The patch this antibody Fv covered on its target, a pyridoxamine 5'-phosphate oxidase family protein from Nocardioides panacihumi, took in a glutamate-rich helix, the loop after it, and neighbouring strands with both hydrophobic and charged side chains.

Target sequence: MNELWFRGQLREIGRAECLELLESTSVGRIAFCSIRGPVVLPVNHAMIGGEIVVRVTPAGQTSRYLRDSGPGADLTFEVDAFDESTKSGWSVLVNGSARAGEPESMLGATDRPVPWPAGSYWEYVRIRPNRVTGRRLVTA

Starting Fv: VH: QVQLQQPGAELVKPGASVKLSCKASGYTFTTYWIHWVKQRPGHGLEWIGEIWTFNGKTNYNEKIQKKATLTADKSSSTAFMQLSSLTSEDSAVYYCARGGKPSGMDVWGAGTTVTVSS VL: DILLTQSPAILSVSPGERVSFSCRASQSVDFFLHWYQQRTNGSPRLLIKYVALLESGIPSRFSGSGSGTDFTLSINSVESEDIANYYCQQTFSNTRTFGSGTKLEIK

The predicted pose of the binder on its target:
Amino acid sequence: MNELWFRGQLREIGRAECLELLESTSVGRIAFCSIRGPVVLPVNHAMIGGEIVVRVTPAGQTSRYLRDSGPGADLTFEVDAFDESTKSGWSVLVNGSARAGEPESMLGATDRPVPWPAGSYWEYVRIRPNRVTGRRLVTA
Amino acid sequence: QVQLQQPGAELVKPGASVKLSCKASGYTFTTYWIHWVKQRPGHGLEWIGEIWTFNGKTNYNEKIQKKATLTADKSSSTAFMQLSSLTSEDSAVYYCARGGKPSGMDVWGAGTTVTVSS
Amino acid sequence: DILLTQSPAILSVSPGERVSFSCRASQSVDFFLHWYQQRTNGSPRLLIKYVALLESGIPSRFSGSGSGTDFTLSINSVESEDIANYYCQQTFSNTRTFGSGTKLEIK
């Protein structure tokens, strides 16, 4: 038992299943390298239009990182689930490019009629999933 | 192709219980939630609850939780809803559907028509 | 509990007309609002997710808009196959709520 994570079997999860797990969950972790060192923050997320959309606070660390880094800033997104009773679980890791969320990209094509009130909502971060890898922990 | 298979009809007596099945195919069963939705004749859609088939976690509509119990069997890729203490108000079509936590329900079963009559 | 109110209960239009369906939430649901079509004796079918994103295979005559508490589904040129009930649904809270529905009829 004490050796499960030490001796456990990690199996790959294919890209399609990883995207399903991202779509099926609503809580994950965003990670980036700030000038003060690594930052990992729990966030709510949704898969919208093929990208990971995350709510952040406007004055928070993520928003500052994006402003300081400029367009296409690198960051990592992670989502997982663990079943304590079986000591099994899975994780999905995304290496992606991020930018501030835009109404048009969250609502699809830019030619749609969008009655979008300016500046009225939580700040969003969009993450393009450039590389998606998944692992499943199997206990024999 | 992704499918959710439900039996077409169940006839039950008042006060009895029924266990409705929803067999999934064409996708990895444990990656999506399964939702259950009630529709009485001539009425709209009423969400009953959801189960995350990965670990069996459930959330219920509190107003009808006393009627329904949701379970899932990973080995058969089948979700179940047991309805207990049935009355004529429970006569309805019951749908299962899959979806993520924040997403809509993209695949629906054909529904099981439950008829409660003496 | 988030209440979704759809109006009107019945829309009657001629073929080729533009039609709009209204859904109002009792509190903000942000972008977590989806639309379904249900034909007589059929299962619900997801049309639009996250306010405005068309589900795969849905004709481009369907569109969605809105945010927060006020949402609209539109069909820019109604066809006879669009005769159905239309429901909105929110997934912002843990209790999924469907709207009351709007029936579309063709004159």

All structures and binding changes here are computer predictions, not observations. Numbering runs sequentially along each chain rather than by an antibody scheme, and residues without a heavy-chain or light-chain label are the target's.

The first mutant combined three heavy-chain mutations: F to T at position 54, K to R at 101 and P to A at 102. The phenylalanine had rested on A81, G89 and W90, the lysine had touched S26 and shared a backbone hydrogen bond with S24, and the proline had met S26 and A46. With these in place, predicted binding was far weaker than for the parent sequence. No reliable bound arrangement emerged. Losing the aromatic ring may have hurt, but the three effects could not be separated.

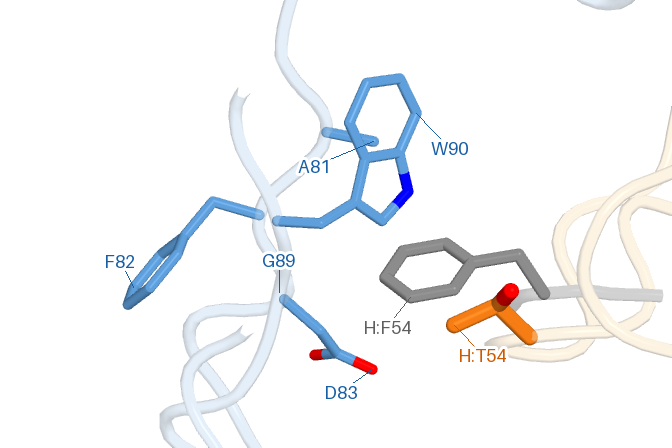
Heavy-chain F to T at position 54 near A81, G89 and W90, with the old side chain gray, the new one orange and target residues blue. Each close-up shows one of several predicted models, with close polar atoms joined by dashes; the description keeps to bonds found in a majority of the models.

Next came D to Y at light-chain position 30, in CDR-L1, where aspartate had formed a salt bridge with R55 and a hydrogen bond with Y124. This was predicted to destabilize the complex. The tyrosine only grazed Y124, although light-chain F31 gained contact with I48. A neutral ring probably could not replace the charge pairing.

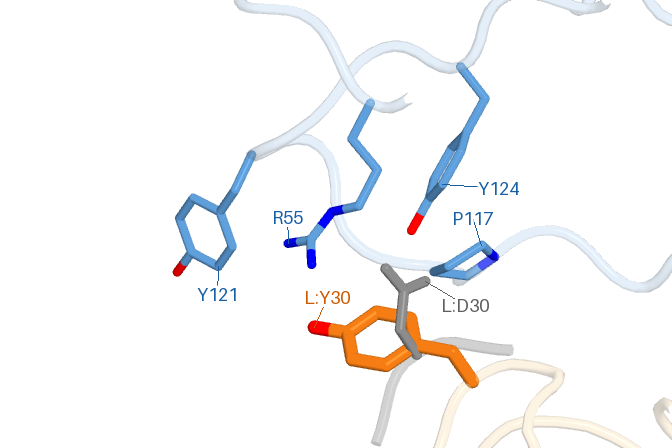
Light-chain D to Y at position 30, with R55 and Y124.

Another light-chain mutant carried F to L at position 32, V to Y at 51 and L to I at 53. The phenylalanine had touched A46 and the leucine I48, while the valine had no lasting contact. Modelled binding moved neither up nor down appreciably, so the parent sequence stayed. The new leucine lost A46, the tyrosine brushed M106, L107 and R112, and the isoleucine kept I48. Elsewhere, heavy-chain Y32 gained a hydrogen bond to E23 and heavy-chain W33 lost its bond to S24, so gains and losses may have cancelled.

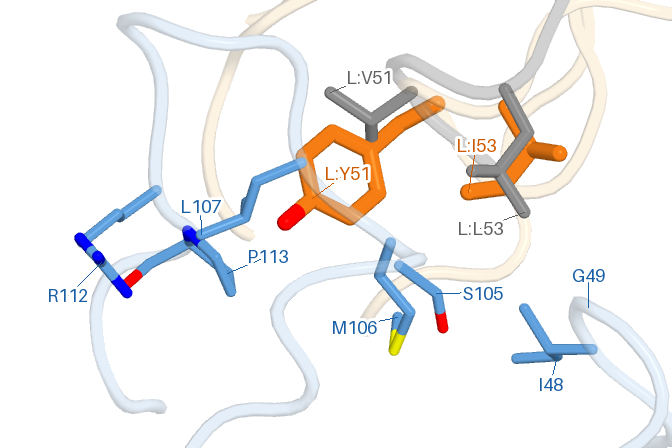
Light-chain L to I at position 53 and V to Y at 51, with I48, M106, L107 and R112.

In CDR-H1, Y to H at heavy-chain position 32 replaced a ring that had leaned on E20. Predicted binding dropped sharply. The complex could not be placed with confidence, so I can only suggest that the smaller, more polar histidine covered the helix poorly.

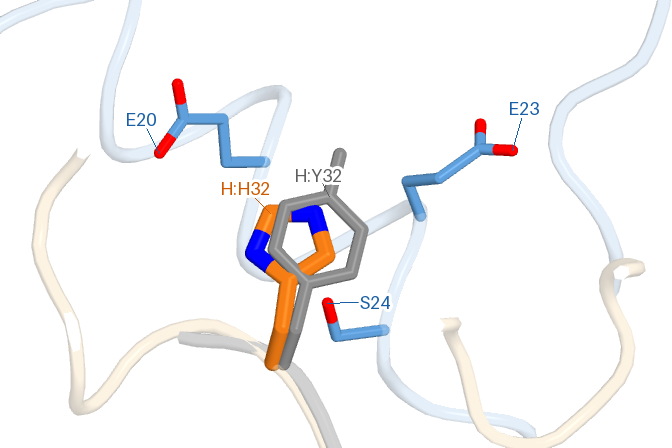
Heavy-chain Y to H at position 32, beside E20, E23 and S24.

Next door, T to V at heavy-chain position 31 changed a residue that had contacted E17 and L21 and made a backbone hydrogen bond to S24. What this produced in the model was tighter binding, and the mutant became the parent sequence. Valine kept those contacts and added E20, while heavy-chain Y32 gained a hydrogen bond to E20 and heavy-chain F54 reached D83. Swapping a hydroxyl for a methyl likely suited L21 and the carbon stems of the glutamates.

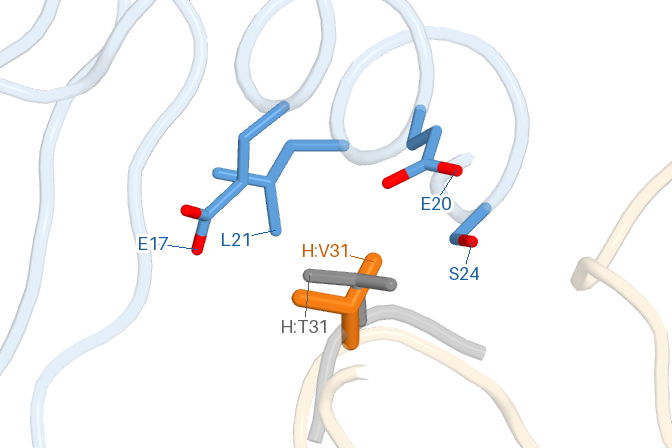
Heavy-chain T to V at position 31, with E17, E20, L21 and S24.

F to Y at heavy-chain position 54 added a hydroxyl to the CDR-H2 ring nestled among A81, F82, D83, G89 and W90. With tyrosine there, computed binding was far weaker than for the parent sequence. No trustworthy complex was obtained. The site may have lacked room or a hydrogen-bond partner for the hydroxyl.

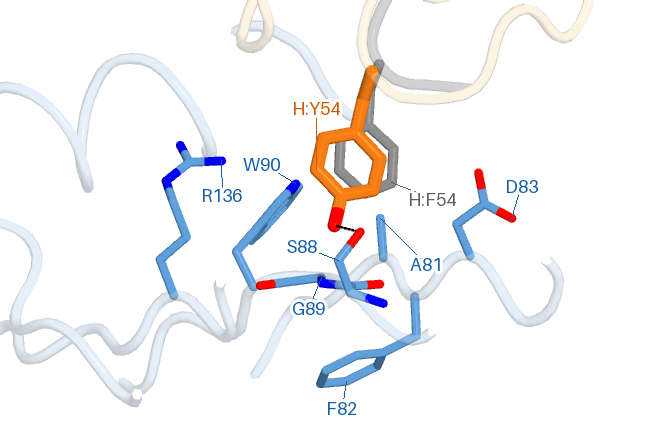
Heavy-chain F to Y at position 54, among A81, F82, D83, G89 and W90.

In CDR-H3, G to T at heavy-chain position 100 put a side chain where glycine had skimmed E23 and S24. The predicted outcome was a greatly destabilized complex, with no well-defined binding geometry. A branched residue may have crowded the helix or disfavoured a backbone shape that glycine allowed.

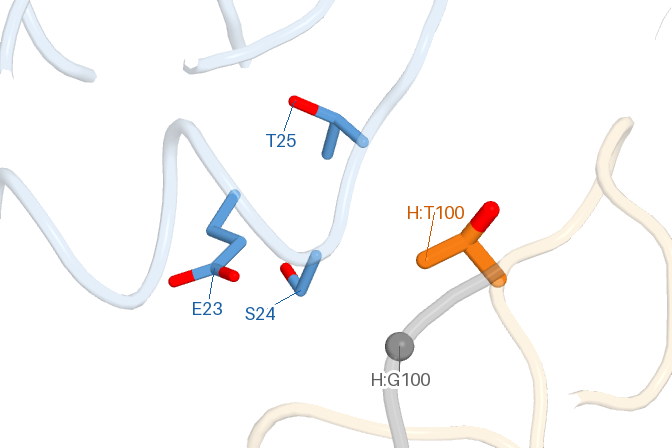
Heavy-chain G to T at position 100, near E23, S24 and T25.

A to Y at light-chain position 52 enlarged a CDR-L2 residue that had only just reached L107. Per the model, binding hardly moved either way, and the mutation was not kept. Tyrosine did settle against L107, but this apparently peripheral contact added little.

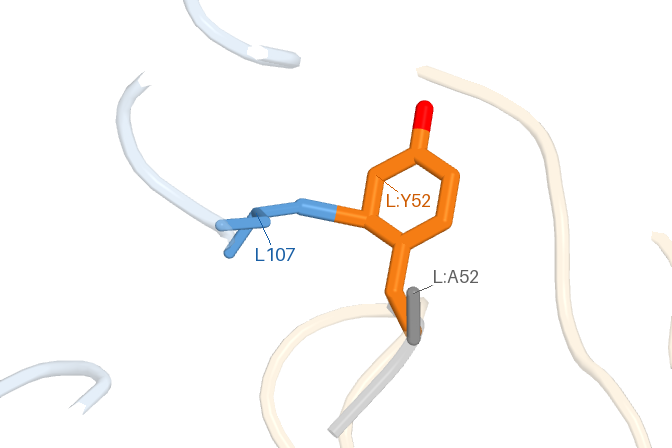
Light-chain A to Y at position 52, next to L107.

P to T at heavy-chain position 102 removed a CDR-H3 proline that lay against T25, S26 and A46. Predicted binding rose, and this mutation joined the parent sequence. Threonine made only glancing contact with E23 and A46. However, heavy-chain K101 moved its backbone hydrogen bond from S24 to E23, and heavy-chain S103 also bonded to E23. Releasing proline's constraint plausibly let the loop fit the helix better.

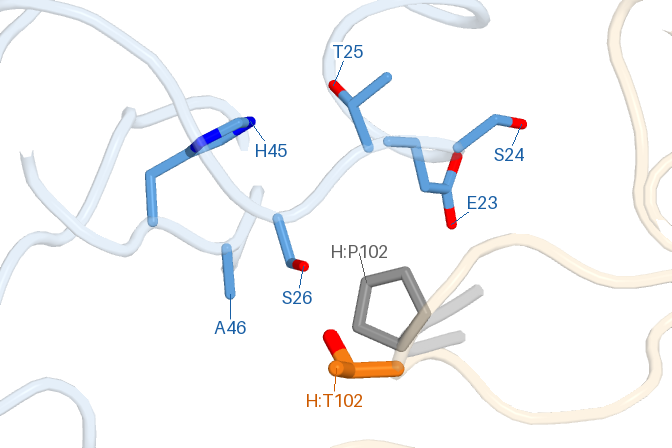
Heavy-chain P to T at position 102, with E23, T25, S26 and A46.

T to W at heavy-chain position 28 altered a CDR-H1 residue in faint contact with E17. This produced essentially unaltered binding in the prediction and was not carried forward. Tryptophan lay across E17 and E20, but heavy-chain V31 lost E17, which suggests one contact was traded for another.

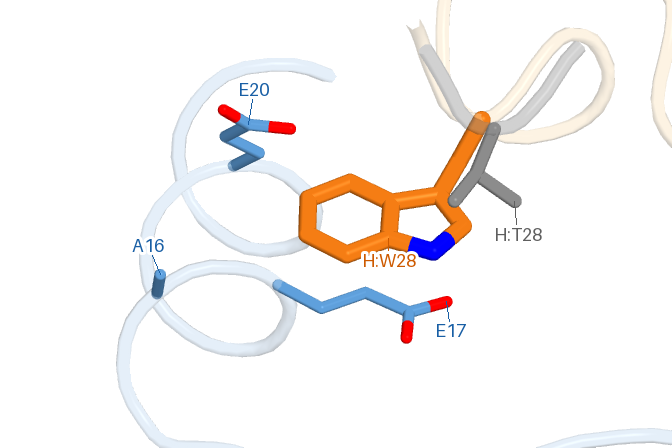
Heavy-chain T to W at position 28, near A16, E17 and E20.

A heavy-chain triple mutant followed: W to T at position 33, W to Y at 52 and T to D at 102. The first tryptophan had touched S24 and hydrogen-bonded to its backbone, the second had covered T25, A81 and W90, and the threonine had brushed E23 and A46. With all three in place, expected binding was much weaker than for the parent sequence. No dependable complex formed. Removing the ring by S24 or putting a negative charge near E23 could explain it, though neither was tested alone.

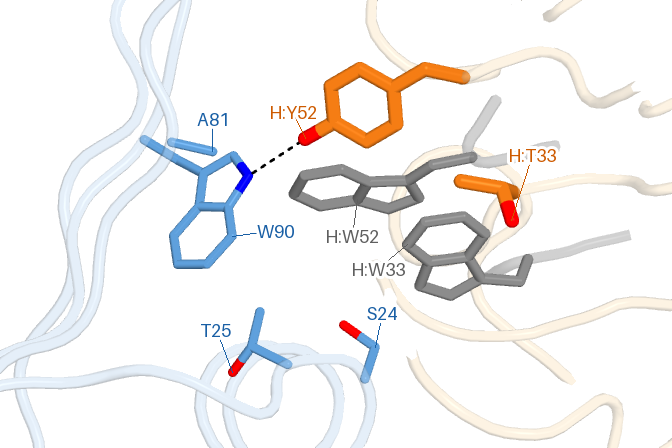
Heavy-chain W to Y at position 52 and W to T at 33, with S24, T25, A81 and W90.

L to D at light-chain position 53 placed a charge where leucine had sat against I48. The computed effect was to destabilize the complex. Aspartate hydrogen-bonded to the G49 backbone instead, and heavy-chain W52 lost A81 and W90. The new bond probably did not repay the lost hydrophobic contact.

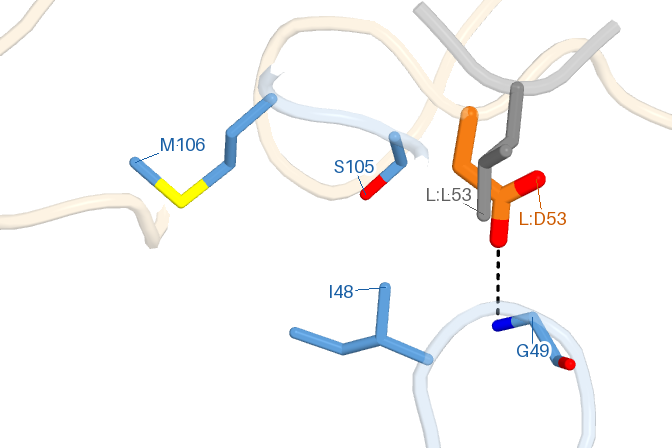
Light-chain L to D at position 53, beside I48 and G49.

G to R at heavy-chain position 100 again replaced the glycine that skimmed E23 and S24. Modelled binding moved steeply downward. Arginine formed salt bridges with E20 and E23, but heavy-chain Y32 lost its hold on E20 and heavy-chain V31 lost E17. As with threonine, a side chain here seems to have disturbed the fit to the helix, even with complementary charge.

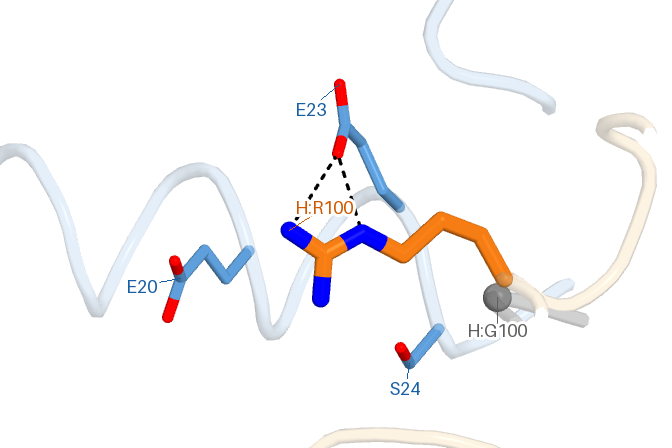
Heavy-chain G to R at position 100, with E20, E23 and S24.

W to Y at heavy-chain position 52 then came with M to L at heavy-chain position 105 and T to S at light-chain position 91. Only the tryptophan had steadily touched the target, at T25, A81 and W90. Given these mutations, predicted binding rose, and all were kept. Tyrosine hydrogen-bonded to W90, while the leucine and serine made no lasting contact. Heavy-chain N55 reached D83, and the backbone bond of heavy-chain K101 returned from E23 to S24. The bond to W90 may have helped, but so may indirect effects of the other two mutations.

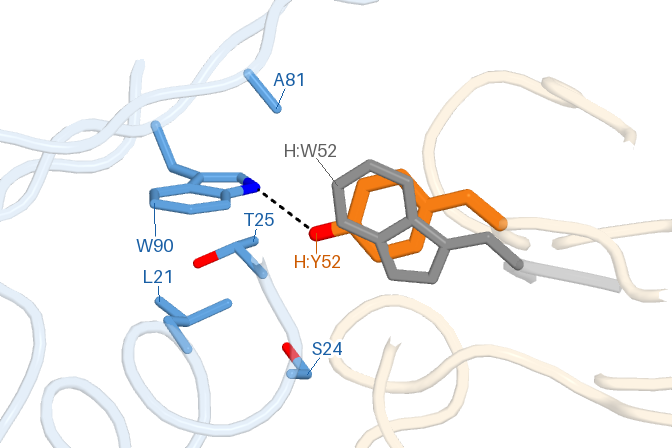
Heavy-chain W to Y at position 52, near T25, A81 and W90.

That mutant was the best overall, predicted to bind far better than the starting Fv and with a confidently modelled interface. It carried heavy-chain V31, Y52, T102 and L105, plus light-chain S91.

Final Fv: VH: QVQLQQPGAELVKPGASVKLSCKASGYTFTVYWIHWVKQRPGHGLEWIGEIYTFNGKTNYNEKIQKKATLTADKSSSTAFMQLSSLTSEDSAVYYCARGGKTSGLDVWGAGTTVTVSS VL: DILLTQSPAILSVSPGERVSFSCRASQSVDFFLHWYQQRTNGSPRLLIKYVALLESGIPSRFSGSGSGTDFTLSINSVESEDIANYYCQQSFSNTRTFGSGTKLEIK

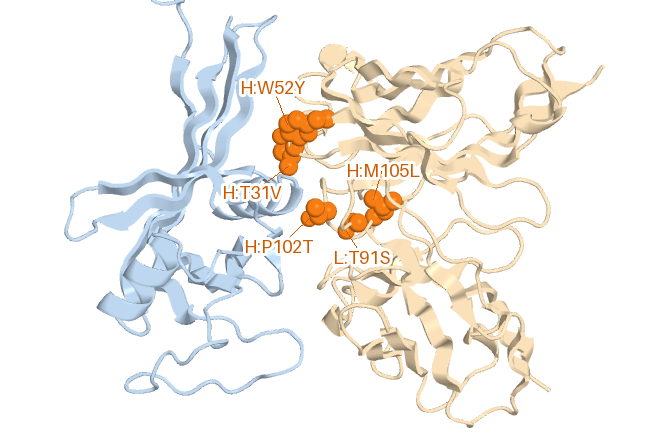
The whole final complex, with the target pale blue, the binder pale orange and side chains that differ from the start as orange spheres.

For this target, the predictions favoured a close fit along the helix from E17 to S24. On the heavy chain, that meant a small hydrophobic residue at position 31, tyrosine at 32, glycine at 100 and threonine over proline at 102, with heavy-chain W33 and K101 bonding to the S24 backbone. The patch around W90 preferred phenylalanine at heavy-chain position 54 and accepted tyrosine at heavy-chain 52 in one combination. Light-chain position 30 did better with an acid facing R55, and light-chain 53 with an aliphatic side chain on I48. I would avoid a hydroxyl on heavy-chain F54, bulk at heavy-chain 100 and an acid against I48, and expect little from extra aromatic rings at the rim.